Binder design notes: a Pseudomonadota copper-binding protein

The target was a copper-binding protein from Pseudomonadota, possibly a single domain of it.

Target sequence: MKKILWLGLIGFLSMGLTGASVAQEPPVSATGVVQQVKPEQQKVKIDHDPIPALGWPAMSMYFRVKDKTVLEGVSPGDKVRFEMKKDAKGLAITRIEKAAK

Starting minibinder: GPSSKRASKEEPFKKLYRRIRELKAAGKLDEYEVFLGAFEGFIEAFEEDVAQNPNGPGAREEAELLEEFMRLFEELLEED

Predicted complex (target, then binder):
Amino acid sequence: MKKILWLGLIGFLSMGLTGASVAQEPPVSATGVVQQVKPEQQKVKIDHDPIPALGWPAMSMYFRVKDKTVLEGVSPGDKVRFEMKKDAKGLAITRIEKAAK
Amino acid sequence: GPSSKRASKEEPFKKLYRRIRELKAAGKLDEYEVFLGAFEGFIEAFEEDVAQNPNGPGAREEAELLEEFMRLFEELLEED
């Protein structure tokens, strides 16, 4: 039941806002610790540090990834740096690197 | 520091919720869409955390907090 309501909100988001402009936004970099990886759903859960460029506080959230290859070699517990870009569906991670140490 | 578990959910929720309301009112639709996506990802992660520790310390309080966040978001969508 909760997921059905949430999917309705997602559908509402995609309905009208992406048609005017296809992502000319500069990439955004962030850091965090990977909590869960879902390659088949093209998602990764990251406990990320604040992202001042977006006005986002530190939080744990799922990020959409550009494609499954972004997640190759990424495991829970990894400290990472990652890059995000806005596309027609919103924000997506385009690149993940394991941080030193 | 505060109770790290509750603070780790309440603080980001409040910031996202406030910002979404401000962006909606200002008609900044591109940014609004990005913040809605962040909220979706945050709620999905929180829901998973609740499901993975249904009997752990604070599990009932976390589940109640999640329900409250979802209710407030639904009210936001009805506001305009």

All structures and binding effects described here were computed, and none was measured in a laboratory.

Mutant 1. K9M, F39W and A45G were made in the starting binder. Lys9 in its first helix had grazed target Ser60, while in its second helix Phe39 had rested on target Trp6 and Ala45 on target Lys45 and Met61. Predicted affinity fell. Neither Met9 nor Trp39 held a contact, and Gly45 exchanged the alanine's packing for a backbone hydrogen bond to target Lys45. Losing a well-placed methyl group and adding helix flexibility may both have contributed.

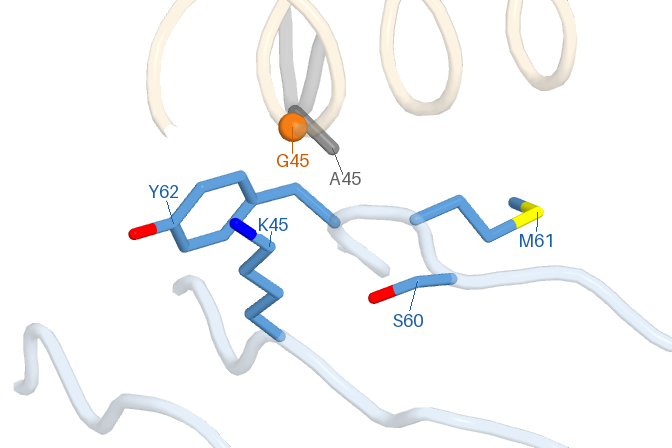
A45G beside target Lys45, Ser60, Met61 and Tyr62, with the old side chain gray, the new one orange and target residues blue. Each close-up shows one of several predicted models, with close polar atoms joined by dashes; the description keeps to bonds found in a majority of the models.

Mutant 2. K9T and E40M replaced binder Lys9, near target Ser60, and Glu40, which had lain against target Ile10. The modelled interaction got weaker. Thr9 made no lasting contact, and Met40 settled on target Leu13 instead of Ile10. Methionine suits this hydrophobic N-terminal stretch in principle, so the contacts did not explain the decline.

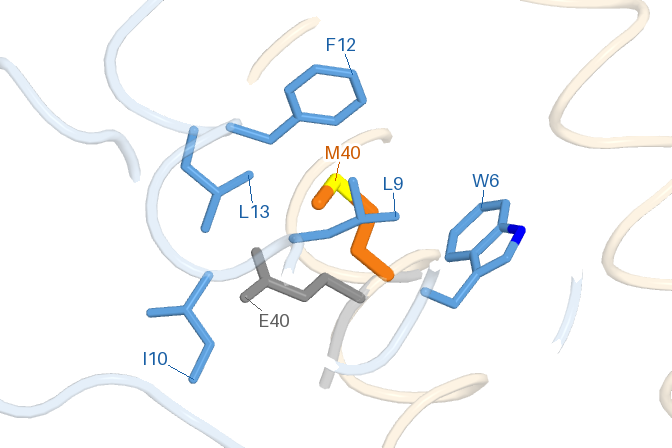
E40M with target Trp6, Leu9, Ile10, Phe12 and Leu13.

Mutant 3. V34I, E40Q and E44N all lay in the binder's second helix. Val34 had touched target Lys86, Glu40 had touched Ile10, and Glu44 had leaned on target Lys43 and Tyr62, forming a salt bridge with the lysine. The result was lower predicted affinity. Ile34 reached target Leu91 as well as Lys86, but Gln40 lost its contact and the shorter, neutral Asn44 only brushed Tyr62. The missing salt bridge plausibly outweighed any extra packing.

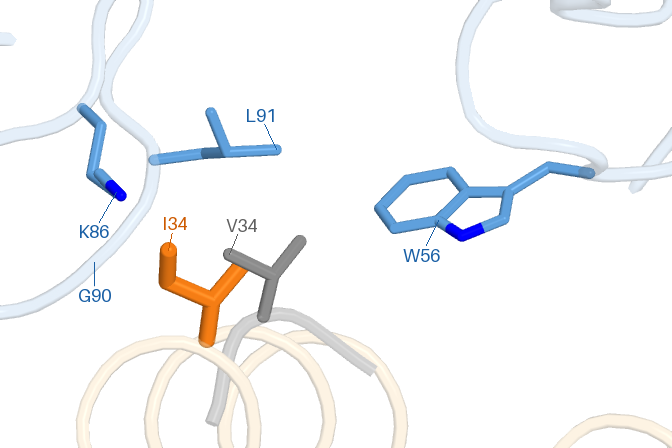
V34I among target Trp56, Lys86, Gly90 and Leu91.

Mutant 4. A38M, F39I and E40R changed consecutive binder residues that had met target Trp56, Trp6 and Ile10, respectively. Predicted affinity dropped sharply. The binder took a different pose, with Met38 against target Leu13, Trp56 and Met61, and with Ile39 and Arg40 holding nothing. A long side chain at position 38 may have been hard to accommodate, though the lost neighboring contacts could also have caused the shift.

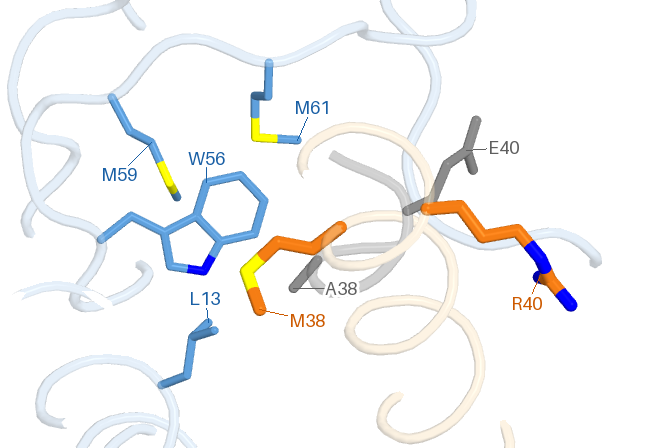
A38M and E40R with target Leu13, Trp56, Met59 and Met61.

Mutant 5. A38M was paired with L77F in the binder's third helix. Ala38 had sat against target Trp56, and Leu77 against target Leu9. Again the modelled interaction weakened. Met38 touched target Trp56 and Met61 and Phe77 kept Leu9, but binder Glu33 and Leu36 came away from target Leu17 and Leu13. The added bulk may have nudged the helix off those contacts.

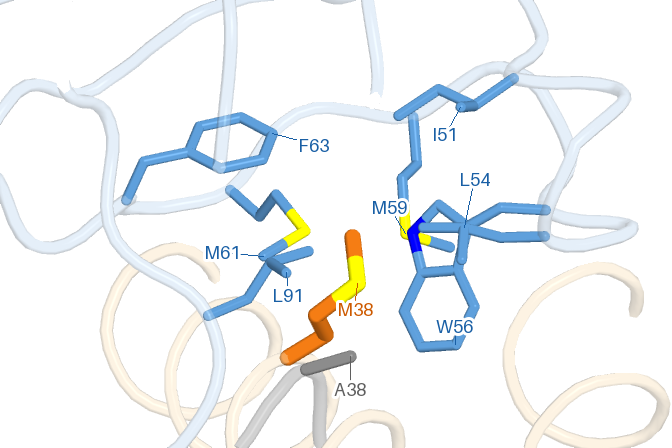
A38M near target Leu54, Trp56, Met59, Met61 and Phe63.

Mutant 6. F35W and A51R replaced binder Phe35, which had rested on target Trp56, and Ala51, which had no regular partner. Predicted affinity rose, and this became the best design so far. Trp35 covered both Gly55 and Trp56 in the target loop, while Arg51 made no stable contact. Binder Leu36 and Leu77 let go of target Leu13 and Leu9. The broader indole ring was the likelier source of the gain, since a glycine leaves backbone exposed for a flat group to lie on.

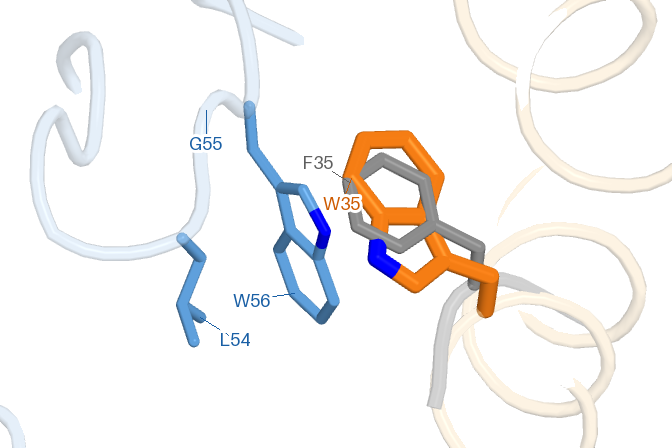
F35W alongside target Leu54, Gly55 and Trp56.

Mutant 7. L29K, V34A and E48Q were added to mutant 6. Binder Leu29 had been free of the target, and Val34 had contacted target Lys86 and Leu91. Glu48 had formed salt bridges with target Lys38 and Lys45, hydrogen-bonded to Gln36 and Tyr62, and lain against the tyrosine. The modelled interaction became much weaker. Lys29 found no partner, and Ala34 merely skimmed target Gly90. Gln48 hydrogen-bonded to target Gln36, Lys45 and Tyr62 but could form no salt bridges. Lost packing and lost charge pairing probably both mattered.

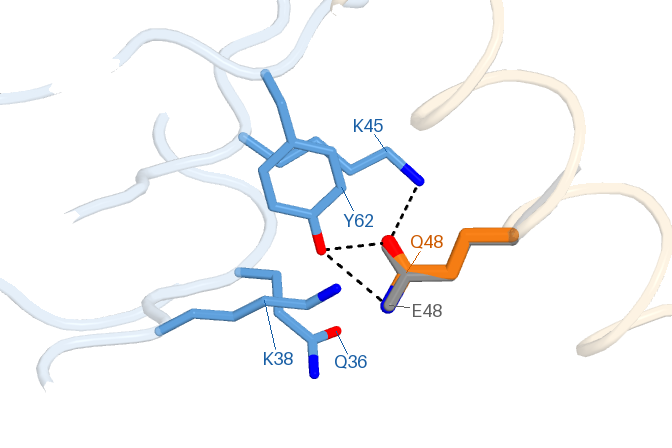
E48Q facing target Gln36, Lys38, Lys45 and Tyr62.

Mutant 8. L16N and A45M replaced binder Leu16, which had pressed on target Met59, and Ala45, nestled against target Lys45 and Met61. Predicted affinity fell steeply. No reliable binding arrangement emerged, so new contacts could not be read. Putting a polar group on a hydrophobic contact and a long chain in a tight space were both plausible causes.

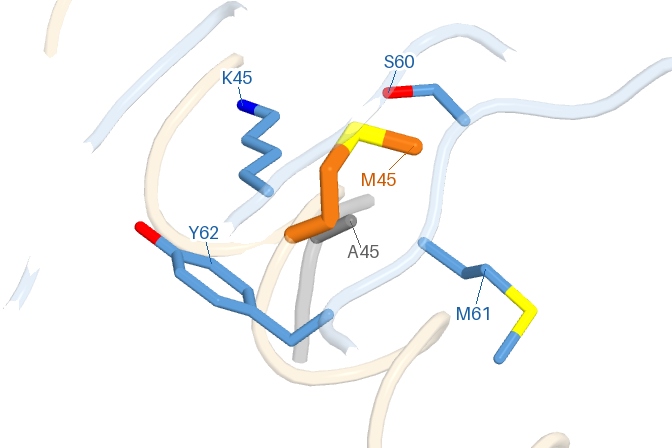
A45M with target Lys45, Ser60, Met61 and Tyr62.

Mutant 9. S8R, E33I and V34I came next. In mutant 6, binder Ser8 and Glu33 had no persistent contacts, and Val34 touched target Lys86 and Leu91. The modelled interaction got stronger, making this the best design so far. Ile34 added target Gly90 to the valine's contacts, Ile33 lightly met target Lys89 and Gly90, and Arg8 showed no firm contact in this model. Fuller nonpolar coverage of that loop may have helped. V34I had also appeared in the weaker mutant 3, so it did not ensure a gain.

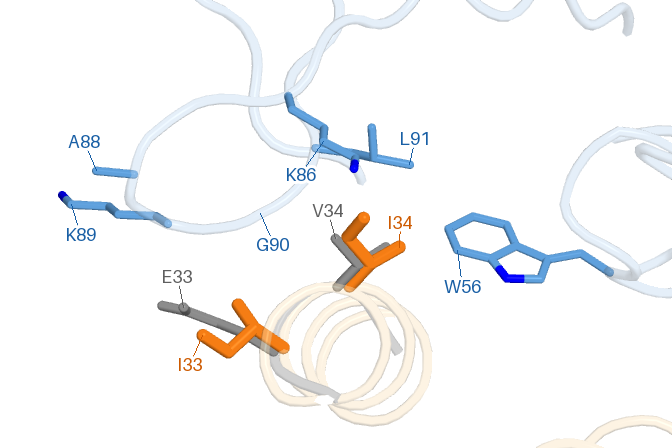
V34I and E33I near target Lys86, Lys89, Gly90 and Leu91.

Mutant 10. P12F, W35Y and A45E were made in mutant 9. Binder Pro12 had touched target Met59, Trp35 had covered Gly55 and Trp56, and Ala45 had met Lys45 and Met61. A large fall in predicted affinity followed. Phe12 spread across target Trp56, Pro57, Met59 and Met61, and Glu45 across target Lys45, Ser60, Met61 and Tyr62, while Tyr35 only grazed Leu54 and Trp56. Binder Leu16 and Ala38 lost target Met59 and Met61, and binder Asp49 lost its salt bridge to target Lys45. The larger residues seemed to displace existing contacts.

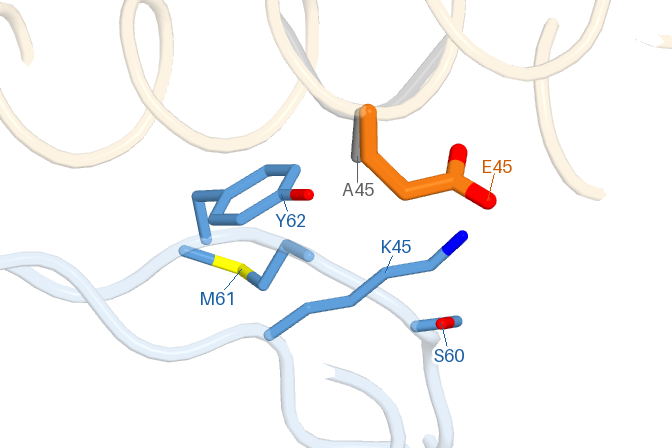
A45E beside target Lys45, Ser60, Met61 and Tyr62.

Mutant 11. G41E and Q52M replaced binder Gly41, whose backbone had hydrogen-bonded to that of target Tyr62, and Gln52, in slight contact with target Gln36. Predicted affinity went down. Glu41 kept the backbone bond, lay against target Met61 and Tyr62, and gained a salt bridge to Lys43; Met52 held no contact. These contacts did not account for the loss, although fitting a charged side chain where the backbones met may have carried a cost.

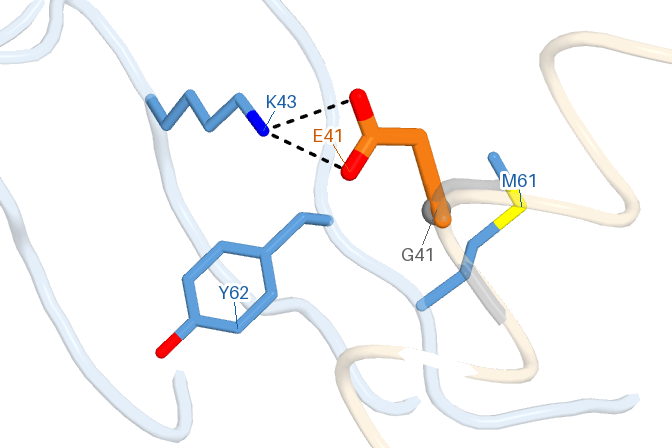
G41E with target Lys43, Met61 and Tyr62.

Mutant 12. K15L, E44F and A45L altered binder Lys15, against target Pro57; Glu44, against target Lys43 and Tyr62; and Ala45, against target Lys45 and Met61. The modelled interaction weakened greatly, and the binder could not be placed with confidence. Removing the salt bridge to Lys43 while crowding the helix face with large hydrophobic groups was a likely explanation.

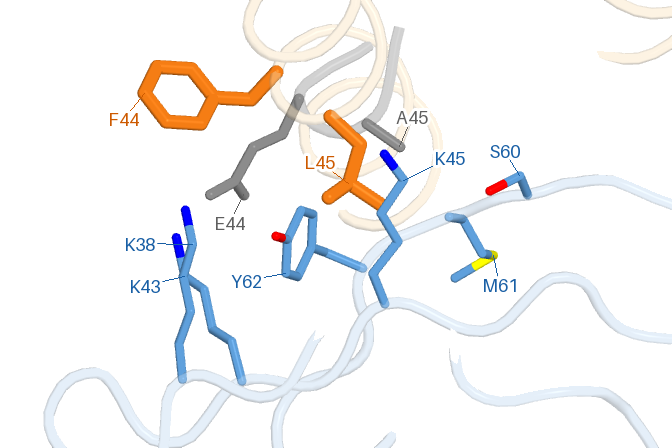
E44F and A45L near target Lys43, Lys45, Met61 and Tyr62.

Mutant 13. The replacements were L16G, A45G and E48D. Binder Leu16 had contacted target Met59, Ala45 had met target Lys45 and Met61, and Glu48 had engaged target Lys38, Lys45 and Tyr62. Predicted affinity was far lower. Gly16 touched nothing consistently, and Gly45 offered only a backbone hydrogen bond to target Lys45. Asp48 kept target Lys38 and Tyr62 but lost the Lys45 salt bridge. The glycines probably sacrificed both packing and helix stability.

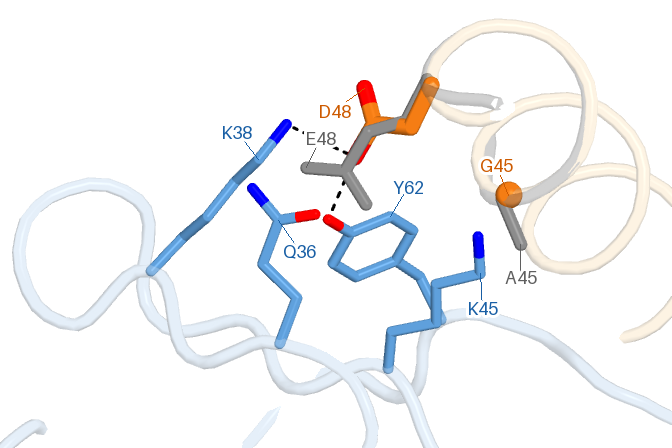
E48D and A45G with target Gln36, Lys38, Lys45 and Tyr62.

Mutant 14. W35F restored the original residue where binder Trp35 had covered target Gly55 and Trp56, and E62D changed a third-helix residue with no regular target contact. The modelled interaction lost strength. Phe35 retained Trp56 but not Gly55, and Asp62 remained unengaged. Together with mutant 6, this pointed to the value of the larger ring, although neither comparison changed it alone.

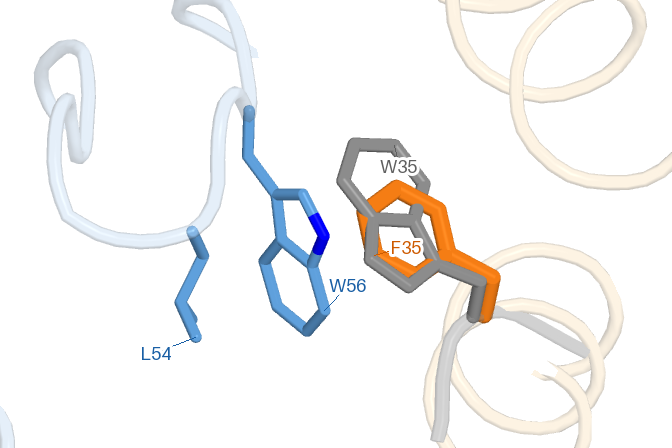
W35F next to target Leu54 and Trp56.

Mutant 15. I33Q, I34L and W35R replaced the binder segment that had faced two target loops: Ile33 near Lys89 and Gly90, Ile34 on Lys86, Gly90 and Leu91, and Trp35 on Gly55 and Trp56. Predicted affinity fell a long way. Gln33 disengaged, Leu34 kept only Leu91, and Arg35 traded ring packing for a hydrogen bond to the backbone of target Leu54. That exposed bond was probably poor compensation for the lost nonpolar surface.

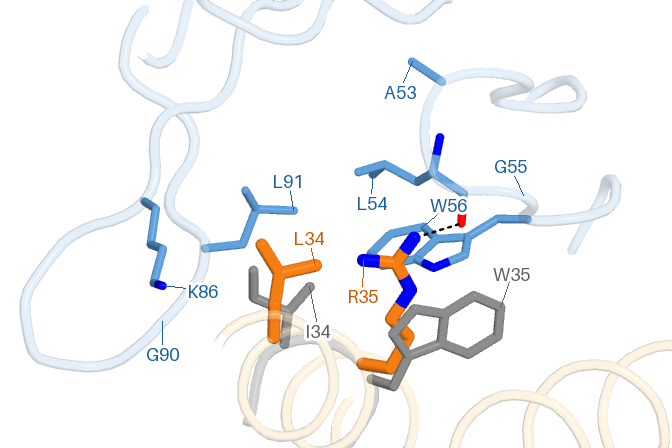
I34L and W35R among target Leu54, Gly55, Trp56, Lys86, Gly90 and Leu91.

Mutant 16. P12A, K15V and F39M replaced binder Pro12, on target Met59; Lys15, on target Pro57; and Phe39, which by then had no dependable contact. Predicted affinity rose, and this replaced mutant 9 as the best design so far. Ala12 and Val15 kept the same partners, and Met39 stayed clear of the target, so the contacts left the gain unexplained. Alanine may have steadied the first helix, and valine may have suited the nonpolar proline ring better than lysine did.

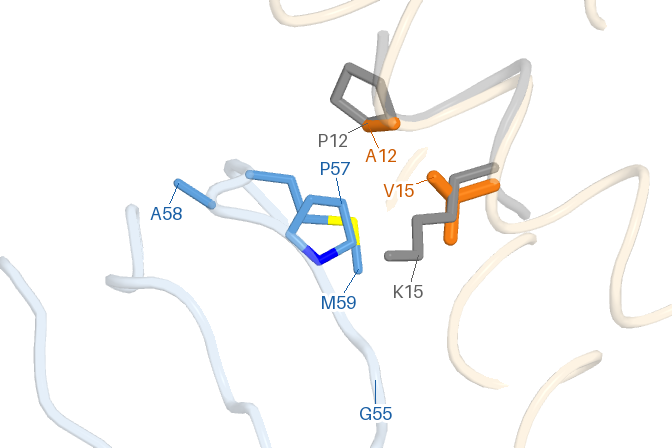
P12A and K15V beside target Gly55, Pro57, Ala58 and Met59.

Mutant 17. L16K and A45P were made in mutant 16, where binder Leu16 had rested on target Met59 and Ala45 on target Lys45 and Met61. The modelled interaction was much weaker. Lys16 moved onto target Trp56 and Met61, and Pro45 touched target Lys45, Met61 and Tyr62. Binder Val15 and Ala38 lost target Pro57 and Met61, and a salt bridge that Arg8 had made with target Asp47 in mutant 16 disappeared. A charge on the hydrophobic patch and a proline within the helix could each have disturbed the fit.

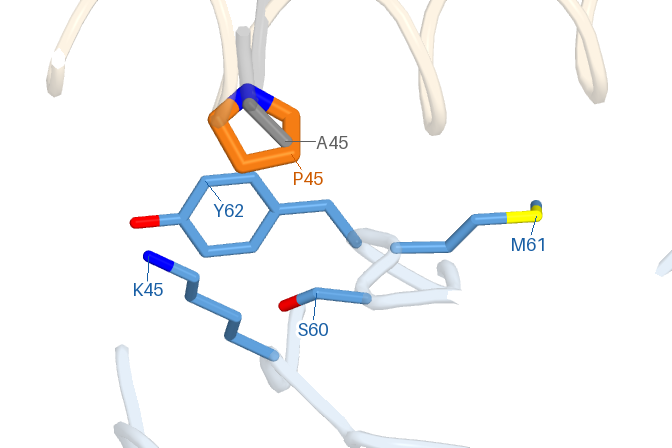
A45P with target Lys45, Ser60, Met61 and Tyr62.

Mutant 18. P2S and D80Q changed unengaged residues near the binder's ends, while E48D shortened the acid that had paired with target Lys38 and Lys45 and contacted Tyr62. Predicted affinity was essentially unchanged, and mutant 16 was kept. The new end residues stayed free, and Asp48 held Tyr62 but lost both salt bridges. Binder Glu44 picked up target Lys38, Gln52 hydrogen-bonded to target Gln36, and Arg51 no longer sat close to the like-charged Lys38. These adjustments may have offset the loss, and suggested that E48D was not the main problem in mutant 13.

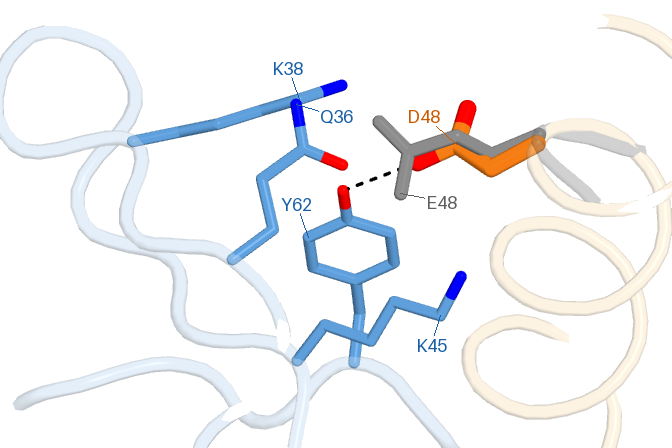
E48D facing target Gln36, Lys38, Lys45 and Tyr62.

Mutant 19. G1S and D30E replaced binder Gly1 and Asp30, neither of which held a target contact in the best design so far. The modelled interaction stayed about the same, and neither replacement was carried forward. Ser1 remained free and Glu30 just reached target Lys86, probably too peripherally to matter.

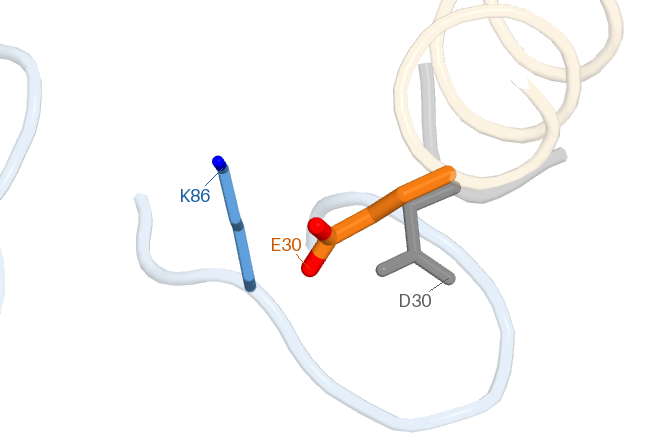
D30E near target Lys86.

Mutant 16 was the best design overall, with a confidently modelled interface and far higher predicted affinity than the start. It carried S8R, P12A, K15V, E33I, V34I, F35W, F39M and A51R.

Final sequence: GPSSKRARKEEAFKVLYRRIRELKAAGKLDEYIIWLGAMEGFIEAFEEDVRQNPNGPGAREEAELLEEFMRLFEELLEED

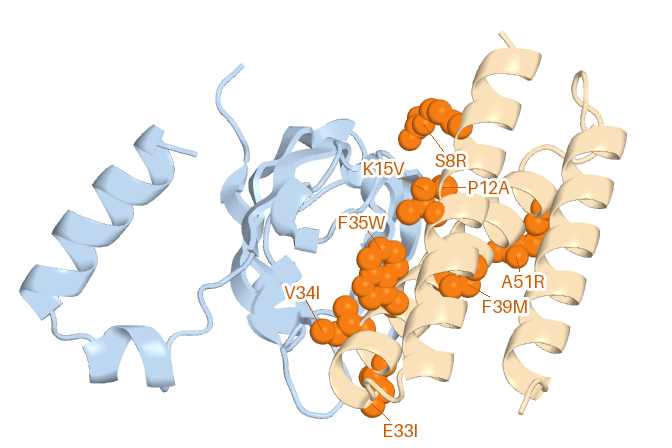
The final complex, with the target pale blue, the binder pale orange and side chains that differ from the start as orange spheres.

The predictions favored nonpolar coverage of the target's Gly55 to Met61 segment and its Lys86 to Leu91 region. On the binder, that meant tryptophan at 35 against target Trp56, isoleucine at 34 against Lys86, Gly90 and Leu91, and valine at 15 against Pro57, with Ala12, Leu16 and the untested Phe42 around Met59. They favored small residues where the second helix came closest: Ala38, Ala45 and Gly41, whose backbone bonded to target Tyr62. Binder Glu44, Glu48 and Asp49 supplied acids for target Lys43, Lys38 and Lys45, with aspartate tolerated at 48 in one mutant, and binder Arg8 paired with target Asp47. The final interface did not rely on the target's hydrophobic N-terminal stretch.

The predictions disfavored bulk at binder positions 38, 41 and 45, glycine or proline at 45, polar residues or glycine at 16, neutral residues at 44 or 48, and each alternative tried for Trp35. Because every mutant combined several replacements, these preferences remained inferences from recurring patterns.